Nanobody changes against a Prevotellaceae lumazine-binding protein

Target, the lumazine-binding protein: MKKFLFFMILSIGLVFASCKKETPDPGYFAGIAAKGYYDLLLEGKYNDFVAGYNQPNRIPKGYHEQLLLNARMFMEQQQEEHKGLAGIHVLHAKADTARHVADVFLQMVYGDSTKEQVVVPMVLVHGDWKMR

Starting nanobody, numbered sequentially: QVQLQESGGGLVQAGGSLRLSCAASGTTISKKRMGWYRQAPGKQREWVAGIYSNGYINYADFVKGRFTISRDNAKNTVFLQMNSLKPEDTAVYYCNRESLLLGVTIGPWGKGTQVTVSS

The two are predicted to dock like this:
Amino acid sequence: MKKFLFFMILSIGLVFASCKKETPDPGYFAGIAAKGYYDLLLEGKYNDFVAGYNQPNRIPKGYHEQLLLNARMFMEQQQEEHKGLAGIHVLHAKADTARHVADVFLQMVYGDSTKEQVVVPMVLVHGDWKMR
Amino acid sequence: QVQLQESGGGLVQAGGSLRLSCAASGTTISKKRMGWYRQAPGKQREWVAGIYSNGYINYADFVKGRFTISRDNAKNTVFLQMNSLKPEDTAVYYCNRESLLLGVTIGPWGKGTQVTVSS
């Protein structure tokens, strides 16, 4: 009964997906996730940014505080050197679906209009892309 | 725009020494955190050493005491002096700016310079 109902639900889902002619690229979703985390960083939401890292359930308080400090210092550095972080754009992503990892290439856009490419390594954990 | 060119690698016997160079153009390294990284076949790229704009220096635990990072701001160049080399130091070595954000690398990597240590 469960297996039959699950199969029927999956079949219905596949029918609707076929109307689009495309399946989502795993690298595309990693890109969306990485941009989402970096938008939090841009907004000064450092706790939410750091929570986007793949971490053990229990981490030392000092380590967590160091990650928060580094994120704050990064933003202070961009403020001083480049008049702040103004935007984040996904350039592309390279996924390794067999190993459930991806490298996301982001363009950092600064307040002085300069740009910088960074690479954010990602891992897929229980259906969620996390920074690693 | 920004280019980092690594050189100075080669084949050396265990116990030997090499001096790697990283010449930068399109950026001024004197105000940057700069790092050396390495990648052996089939392994992830790993941090080796870093030098900060204020002159502060850090080393990975596995290389501390054998390697020395330095900088010549007039030549816009970072160096890695590697002494007492071991076969496990065999890797392609890269330089790059070091990010404050965990795991992040800045820009595309250069071609690197191969270091091969024979027993």
């Amino acid at each position: 009964m469960k297996k039959f109902l699950f199969f029927m639900i999956l079949s219905i889902g596949l029918v609707f997906a076929s109307c689009k002619k495309e399946t989502p690229d795993p690298g595309y979703f990693a890109g969306i996730a990485a941009k989402g985390y970096y938008d939090l960083l841009l907004e000064g939401k450092y706790n939410d940014f750091v929570a986007g890292y793949n971490q053990p359930n229990r981490i030392p308080k000092g380590y967590h505080e160091q990650l928060l400090l580094n994120a704050r210092m990064f933003m202070e550095q961009q403020q001083e050197e480049h008049k702040g972080l103004a935007g984040i754009h996904v350039l592309h992503a390279k996924a390794d679906t067999a190993r459930h990892v991806a490298d996301v290439f982001l363009q950092m856009v600064y307040g002085d209009s300069t740009k910088e490419q960074v690479v954010v390594p990602m891992v897929l954990v229980h259906g969620d892309w996390k920074m690693r | 725009q920004v280019q980092l060119q690594e050189s100075g690698g080669g084949l050396v016997q265990a116990g030997g020494s090499l001096r790697l160079s990283c010449a930068a153009s399109g950026t001024t390294i004197s105000k940057k955190r700069m790092g050396w990284y390495r990648q052996a076949p089939g392994k992830q790229r790993e941090w080796v050493a870093g030098i900060y704009s204020n002159g502060y220096i850090n080393y990975a635990d596995f290389v501390k005491g054998r390697f020395t990072i330095s900088r010549d701001n007039a030549k816009n160049t970072v160096f890695l002096q590697m002494n007492s080399l071991k076969p496990e130091d065999t890797a392609v070595y890269y330089c790059n700016r070091e990010s404050l954000l965990l795991g992040v690398t800045i820009g595309p990597w250069g071609k690197g310079t191969q270091v091969t240590v024979s027993s």

All structures and binding effects here are computed estimates, untested by experiment.

1. What happens when the nanobody's CDR3 takes Leu100 to Trp and Leu102 to Pro? Prediction: The pair is damaging, so the starting design remains the parent, the best design so far. In the parent, Leu100 rests against target Met73 and Phe74, while Leu102 meets target Leu67 and Tyr53, hydrogen bonding to the latter through its backbone. The mutant cannot be placed reliably, though proline's rigidity may distort the loop.

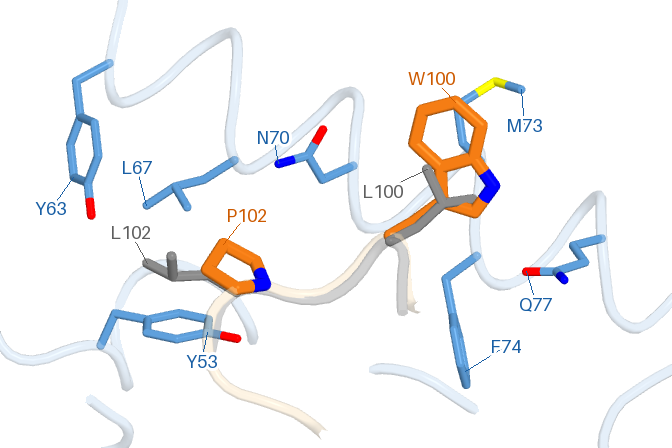
Leu100 to Trp and Leu102 to Pro near target Tyr53, Leu67, Met73 and Phe74, with old side chains gray, new ones orange and target residues blue. In every panel, a dashed line is a polar contact in that particular model; only those that persist from model to model count as bonds in the text.

2. How does CDR3 respond to Leu101 to Phe with Pro108 to Glu? Prediction: This mutant is severely damaging, with no dependable modeled complex. The parent's Leu101 sits among target Tyr38, Phe49, Ala71 and Phe74, a hydrophobic pocket that a ring might overfill. Pro108 has no lasting target contact but could help shape the loop.

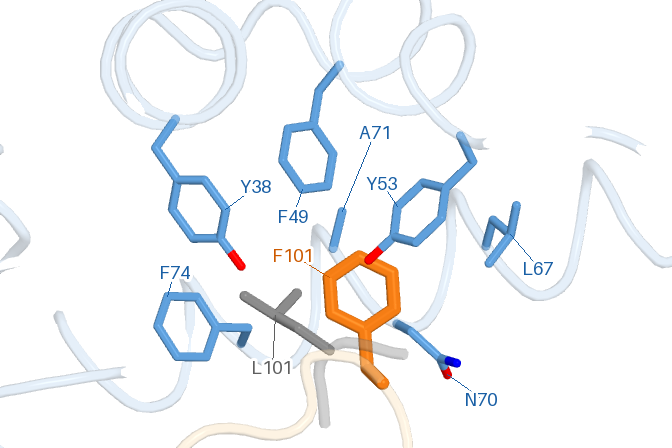
Leu101 to Phe beside target Tyr38, Phe49, Ala71 and Phe74.

3. What about Leu100 to Phe and Leu102 to Phe? Prediction: Together they are strongly damaging. Flat, rigid rings may fit poorly where the leucines meet target Met73, Phe74, Tyr53 and Leu67, but the mutant's placement is too uncertain to implicate either.

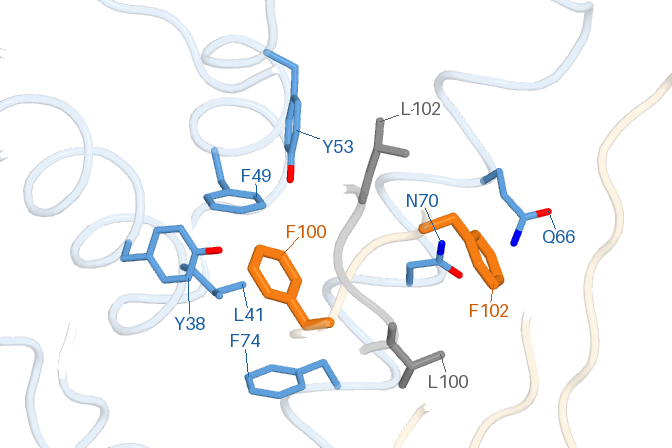
Leu100 to Phe and Leu102 to Phe near target Tyr53, Asn70 and Phe74.

4. What follows from Gly103 to Thr and Gly107 to Met in CDR3? Prediction: The mutant is highly advantageous and becomes the parent. Thr103 leans against target Pro121 and Arg132, which glycine only grazed. Met107 keeps the backbone hydrogen bond to target Gln117 and lays a side chain across Gln117 and Val119. Either added contact could explain the gain, which comes despite binder Leu101 losing target Ala71.

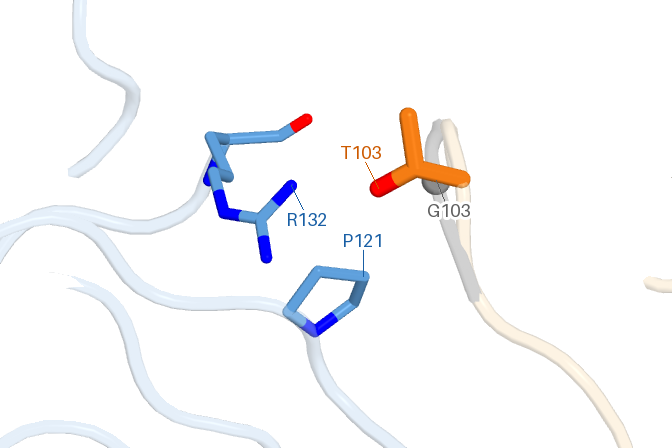
Gly103 to Thr beside target Pro121 and Arg132.

5. How do Val104 to Ile and Thr105 to Ile fare in CDR3? Prediction: They are very damaging. Ile104 adds target Tyr38 to valine's contact with Val118, and Ile105 rests on target Val119 while keeping their backbone hydrogen bond. Binder Leu101 regains target Ala71, but binder Thr103 loses Pro121. These contacts leave the large setback unexplained, although extra bulk may strain the fit.

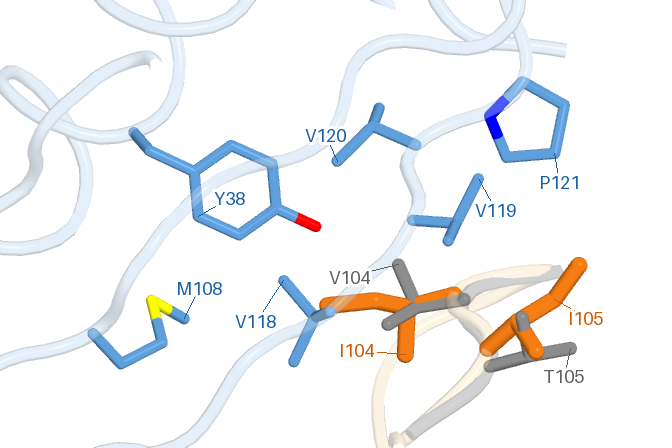
Val104 to Ile and Thr105 to Ile near target Tyr38, Val118 and Val119.

6. What is the effect of Leu102 to Met with Val104 to Tyr? Prediction: The combination is severely damaging, and no trustworthy binding arrangement emerges. Tyrosine may be too large for valine's place against the target strand at Val118, and flexible methionine may fit target Tyr53 and Leu67 less well than leucine.

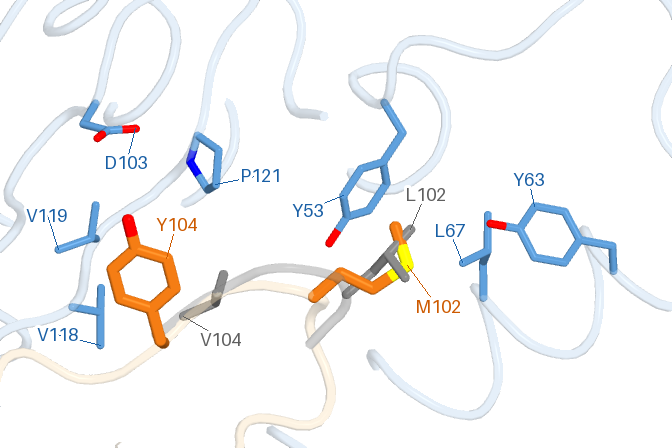
Leu102 to Met and Val104 to Tyr near target Tyr53, Leu67 and Val118.

7. What comes of Gly55 to Asp in CDR2 together with Thr103 to Gly? Prediction: This mutant is advantageous and is the new parent. Residue 55 makes no consistent target contact in either form, and Gly103 only skims target Val119, Pro121 and Arg132, so the contacts do not explain the gain. Since threonine is dispensable here, Met107 probably drove the improvement in mutant 4.

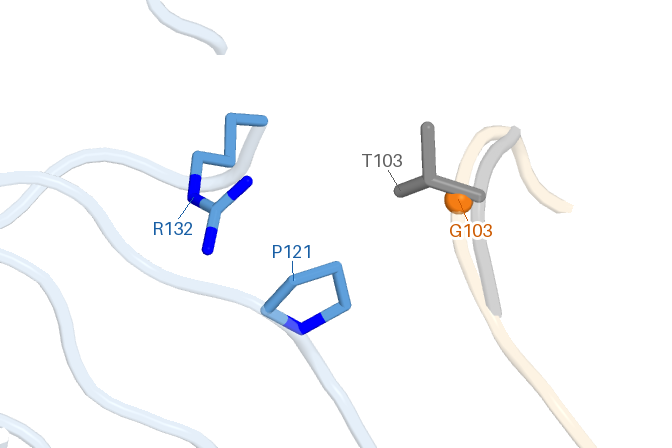
Thr103 to Gly beside target Pro121 and Arg132.

8. Where do Leu102 to Pro and Met107 to Gly lead? Prediction: The result is heavily damaging. Pro102 holds target Tyr53 but loses Leu67, and Gly107 gives up target Gln117, including the backbone bond, and scarcely reaches Val119. Binder Ile106 leaves target Glu116, and binder Lys32 loses its salt bridge to Glu81. New polar links, from binder Arg33 to target Gln77 and Glu81 and from binder Ser53 to Glu81, apparently cannot compensate.

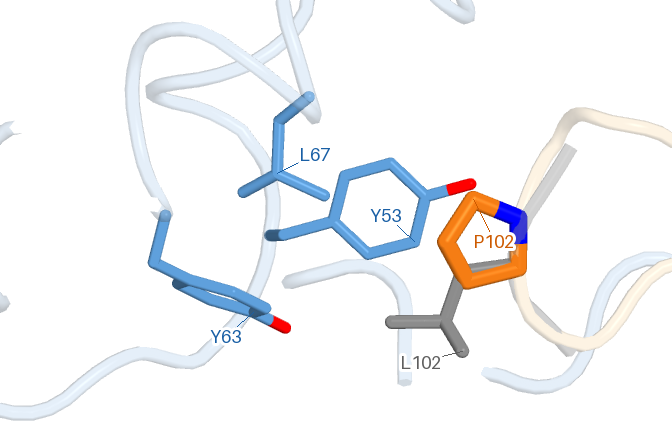
Leu102 to Pro near target Tyr53, Tyr63 and Leu67.

9. How does CDR3 take Leu100 to Ser and Ile106 to Val? Prediction: These changes are strongly damaging. Ser100 trades nonpolar contact with target Met73 and Phe74 for hydrogen bonds involving Asn70 and the Phe74 backbone. Val106 still meets target Glu116, and binder Leu101 regains Ala71. Uncovering the hydrophobic helix surface is the likelier cost.

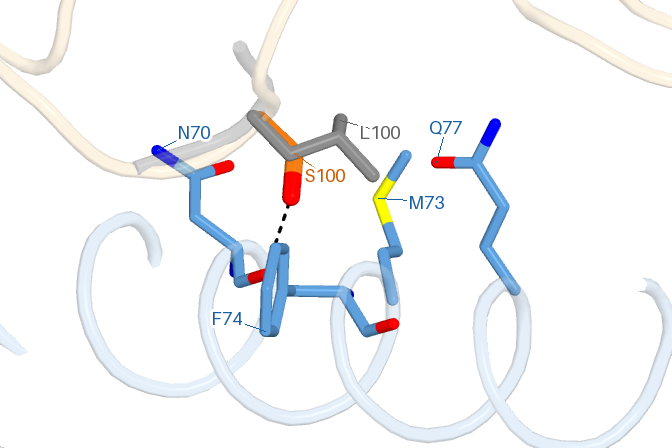
Leu100 to Ser beside target Asn70, Met73 and Phe74.

10. What do Gly103 to Lys and Met107 to Gln do? Prediction: They are tolerated, leaving modeled binding about level, and the parent stays. Lys103 is as marginal at the interface as glycine. Gln107 preserves methionine's contacts with target Gln117 and Val119, backbone bond included, suggesting that a long polar side chain can serve here. Binder Leu102 loses its hydrogen bond to target Tyr53.

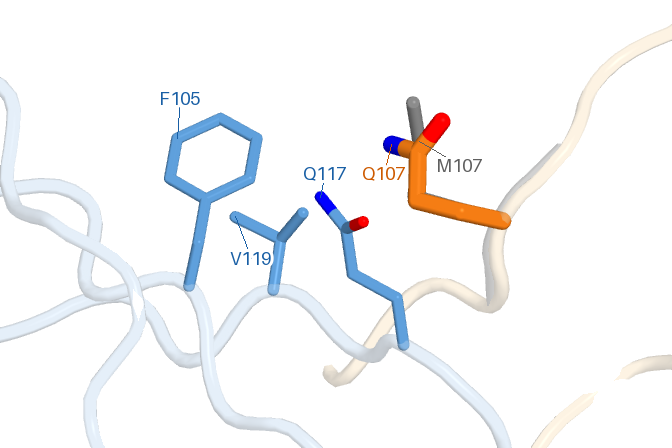
Met107 to Gln beside target Phe105, Gln117 and Val119.

11. What about Gly103 to Ala with Val104 to Leu? Prediction: This pair is very damaging. Ala103 remains peripheral, while Leu104 reaches beyond target Val118 to Tyr38 and Phe74. Binder Leu101 regains target Ala71, but binder Leu102 loses Leu67, and binder Met107 loses Gln117 along with the backbone bond. The longer residue at 104 may lever the loop out of position.

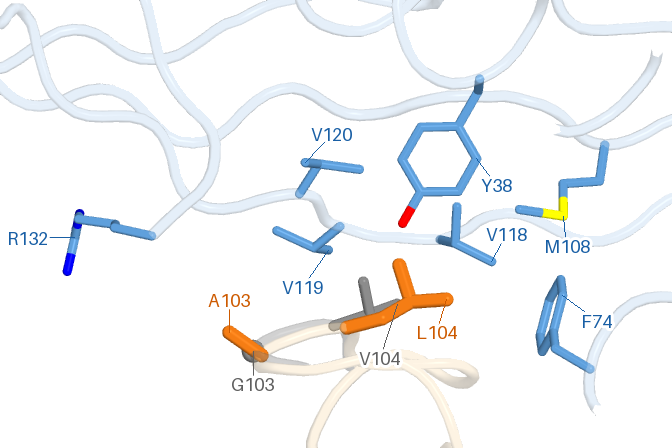
Val104 to Leu and Gly103 to Ala near target Tyr38, Phe74, Val118 and Arg132.

12. How does the design respond to Leu100 to Trp and Met107 to Leu? Prediction: The mutant is advantageous and takes over as parent. Trp100 covers target Met73 and Phe74 and adds a backbone hydrogen bond to Asn70. Leu107 keeps methionine's contacts and also reaches target Phe105, while binder Leu101 gains Leu41 and Ala71. Fuller hydrophobic burial is a plausible cause, though neither change is isolated. The result also makes Pro102 the likelier problem in mutant 1.

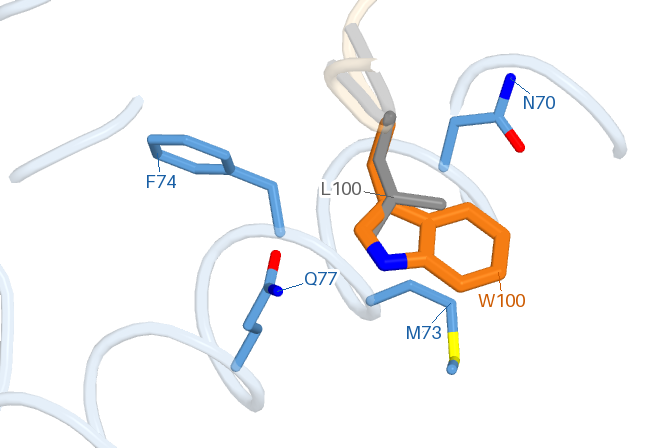
Leu100 to Trp beside target Asn70, Met73 and Phe74.

13. What happens with Leu101 to Val and Leu107 to Gln? Prediction: The changes are severely damaging, leaving the mode of binding unresolved. Gln107 was accommodated in mutant 10, so suspicion falls on Val101, which may be too short to fill the pocket of target Tyr38, Leu41, Phe49, Ala71 and Phe74.

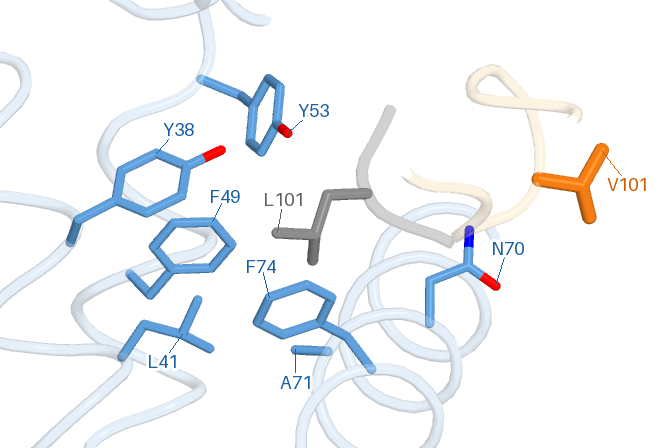
Leu101 to Val, overlaid on the parent's pose, near target Tyr38, Leu41, Phe49, Ala71 and Phe74.

14. What results from Trp100 to Leu and Ile106 to Trp? Prediction: This combination is damaging. Leu100 keeps tryptophan's partners, and Trp106 extends from target Glu116 to Phe74 and Val118. Binder Arg97 gains a salt bridge to target Glu116, but binder Leu101 loses Leu41. Less coverage at 100 or crowding at 106 could be responsible.

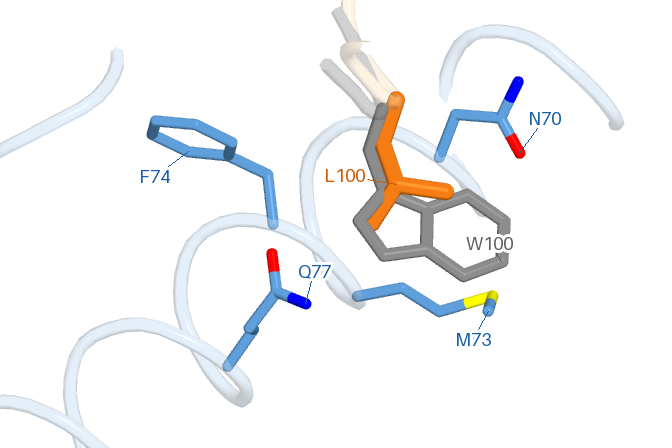
Trp100 to Leu beside target Asn70, Met73 and Phe74.

15. And Trp100 to Phe with Ile106 to Lys? Prediction: The mutant is damaging. Phe100 retains tryptophan's contacts and adds target Gln77, while Lys106 stays against target Glu116 and forms a salt bridge with it. The contacts offer no clear reason, though charge pairs often gain little after shedding their water.

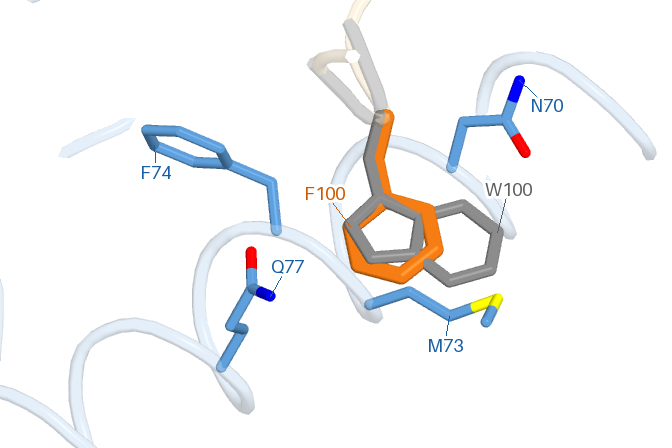
Trp100 to Phe beside target Asn70, Met73, Phe74 and Gln77.

16. How do Trp100 to Leu and Leu107 to Gly fare? Prediction: They are strongly damaging. Leu100 still meets target Met73 and Phe74 but lacks the Asn70 bond. Gly107 keeps only its backbone bond to target Gln117, uncovering Phe105 and Val119. Binder Gln44 and Arg97 gain links to target Arg132 and Glu116, respectively, while binder Lys32 loses Glu81. Mutant 14 shares Leu100 and suffers less, suggesting that the missing side chain at 107 matters.

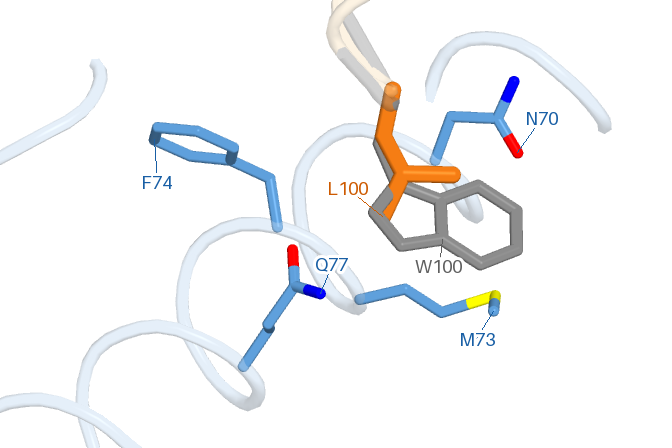
Trp100 to Leu near target Asn70, Met73, Phe74 and Gln77.

17. What is the effect of Val104 to Phe with Leu107 to His? Prediction: The pair is severely damaging, and the modeled placement is unreliable. Histidine may suit target Phe105 and Val119 less well than leucine. Every mutant that enlarges residue 104 fares much worse, hinting at limited room beside target Val118, although each carries a second change.

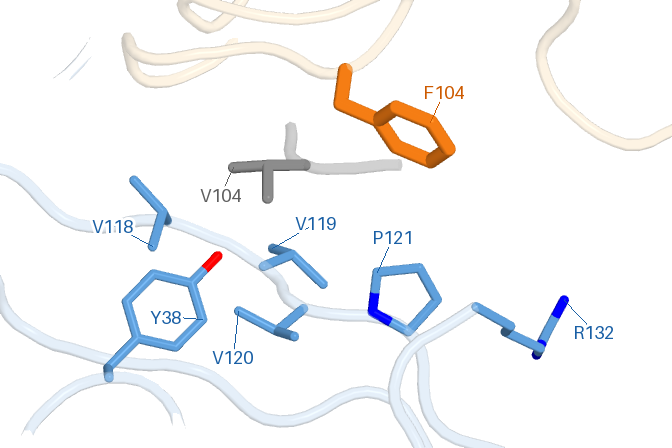
Val104 to Phe, overlaid on the parent's pose, near target Tyr38, Val118 and Val120.

The best design overall is mutant 12, which differs from the start by Gly55 to Asp, Leu100 to Trp and Gly107 to Leu. It is predicted to bind far better than the start, with a confidently modeled interface.

Final nanobody: QVQLQESGGGLVQAGGSLRLSCAASGTTISKKRMGWYRQAPGKQREWVAGIYSNDYINYADFVKGRFTISRDNAKNTVFLQMNSLKPEDTAVYYCNRESWLLGVTILPWGKGTQVTVSS

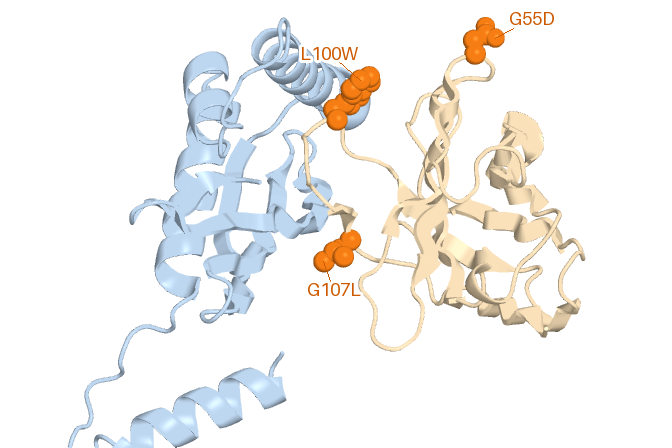
The final complex, with the target pale blue, the nanobody pale orange and side chains that differ from the start as orange spheres.

The predictions favor a hydrophobic CDR3 that fits against the target's helices and pairs with its strand. On the helical side, they favor a large nonpolar residue, preferably Trp, at binder position 100 over target Met73 and Phe74. They also favor Leu101 in the pocket around target Tyr38, Phe49 and Phe74, and Leu102 against target Tyr53 and Leu67.

Along the strand, the preferred binder has a compact Val104 against target Val118, Ile106 beside Glu116, and backbone hydrogen bonds from Thr105 and residue 107 to target Val119 and Gln117. Position 107 appears to need a side chain covering those two residues, with Leu also reaching target Phe105. Binder Lys32 adds a salt bridge to target Glu81, while position 103 can remain Gly.

Though the evidence comes from paired changes, the predictions argue against serine at 100, resizing Leu101, replacing Leu102, enlarging Val104, glycine at 107, and trading nonpolar fit for extra polar contacts.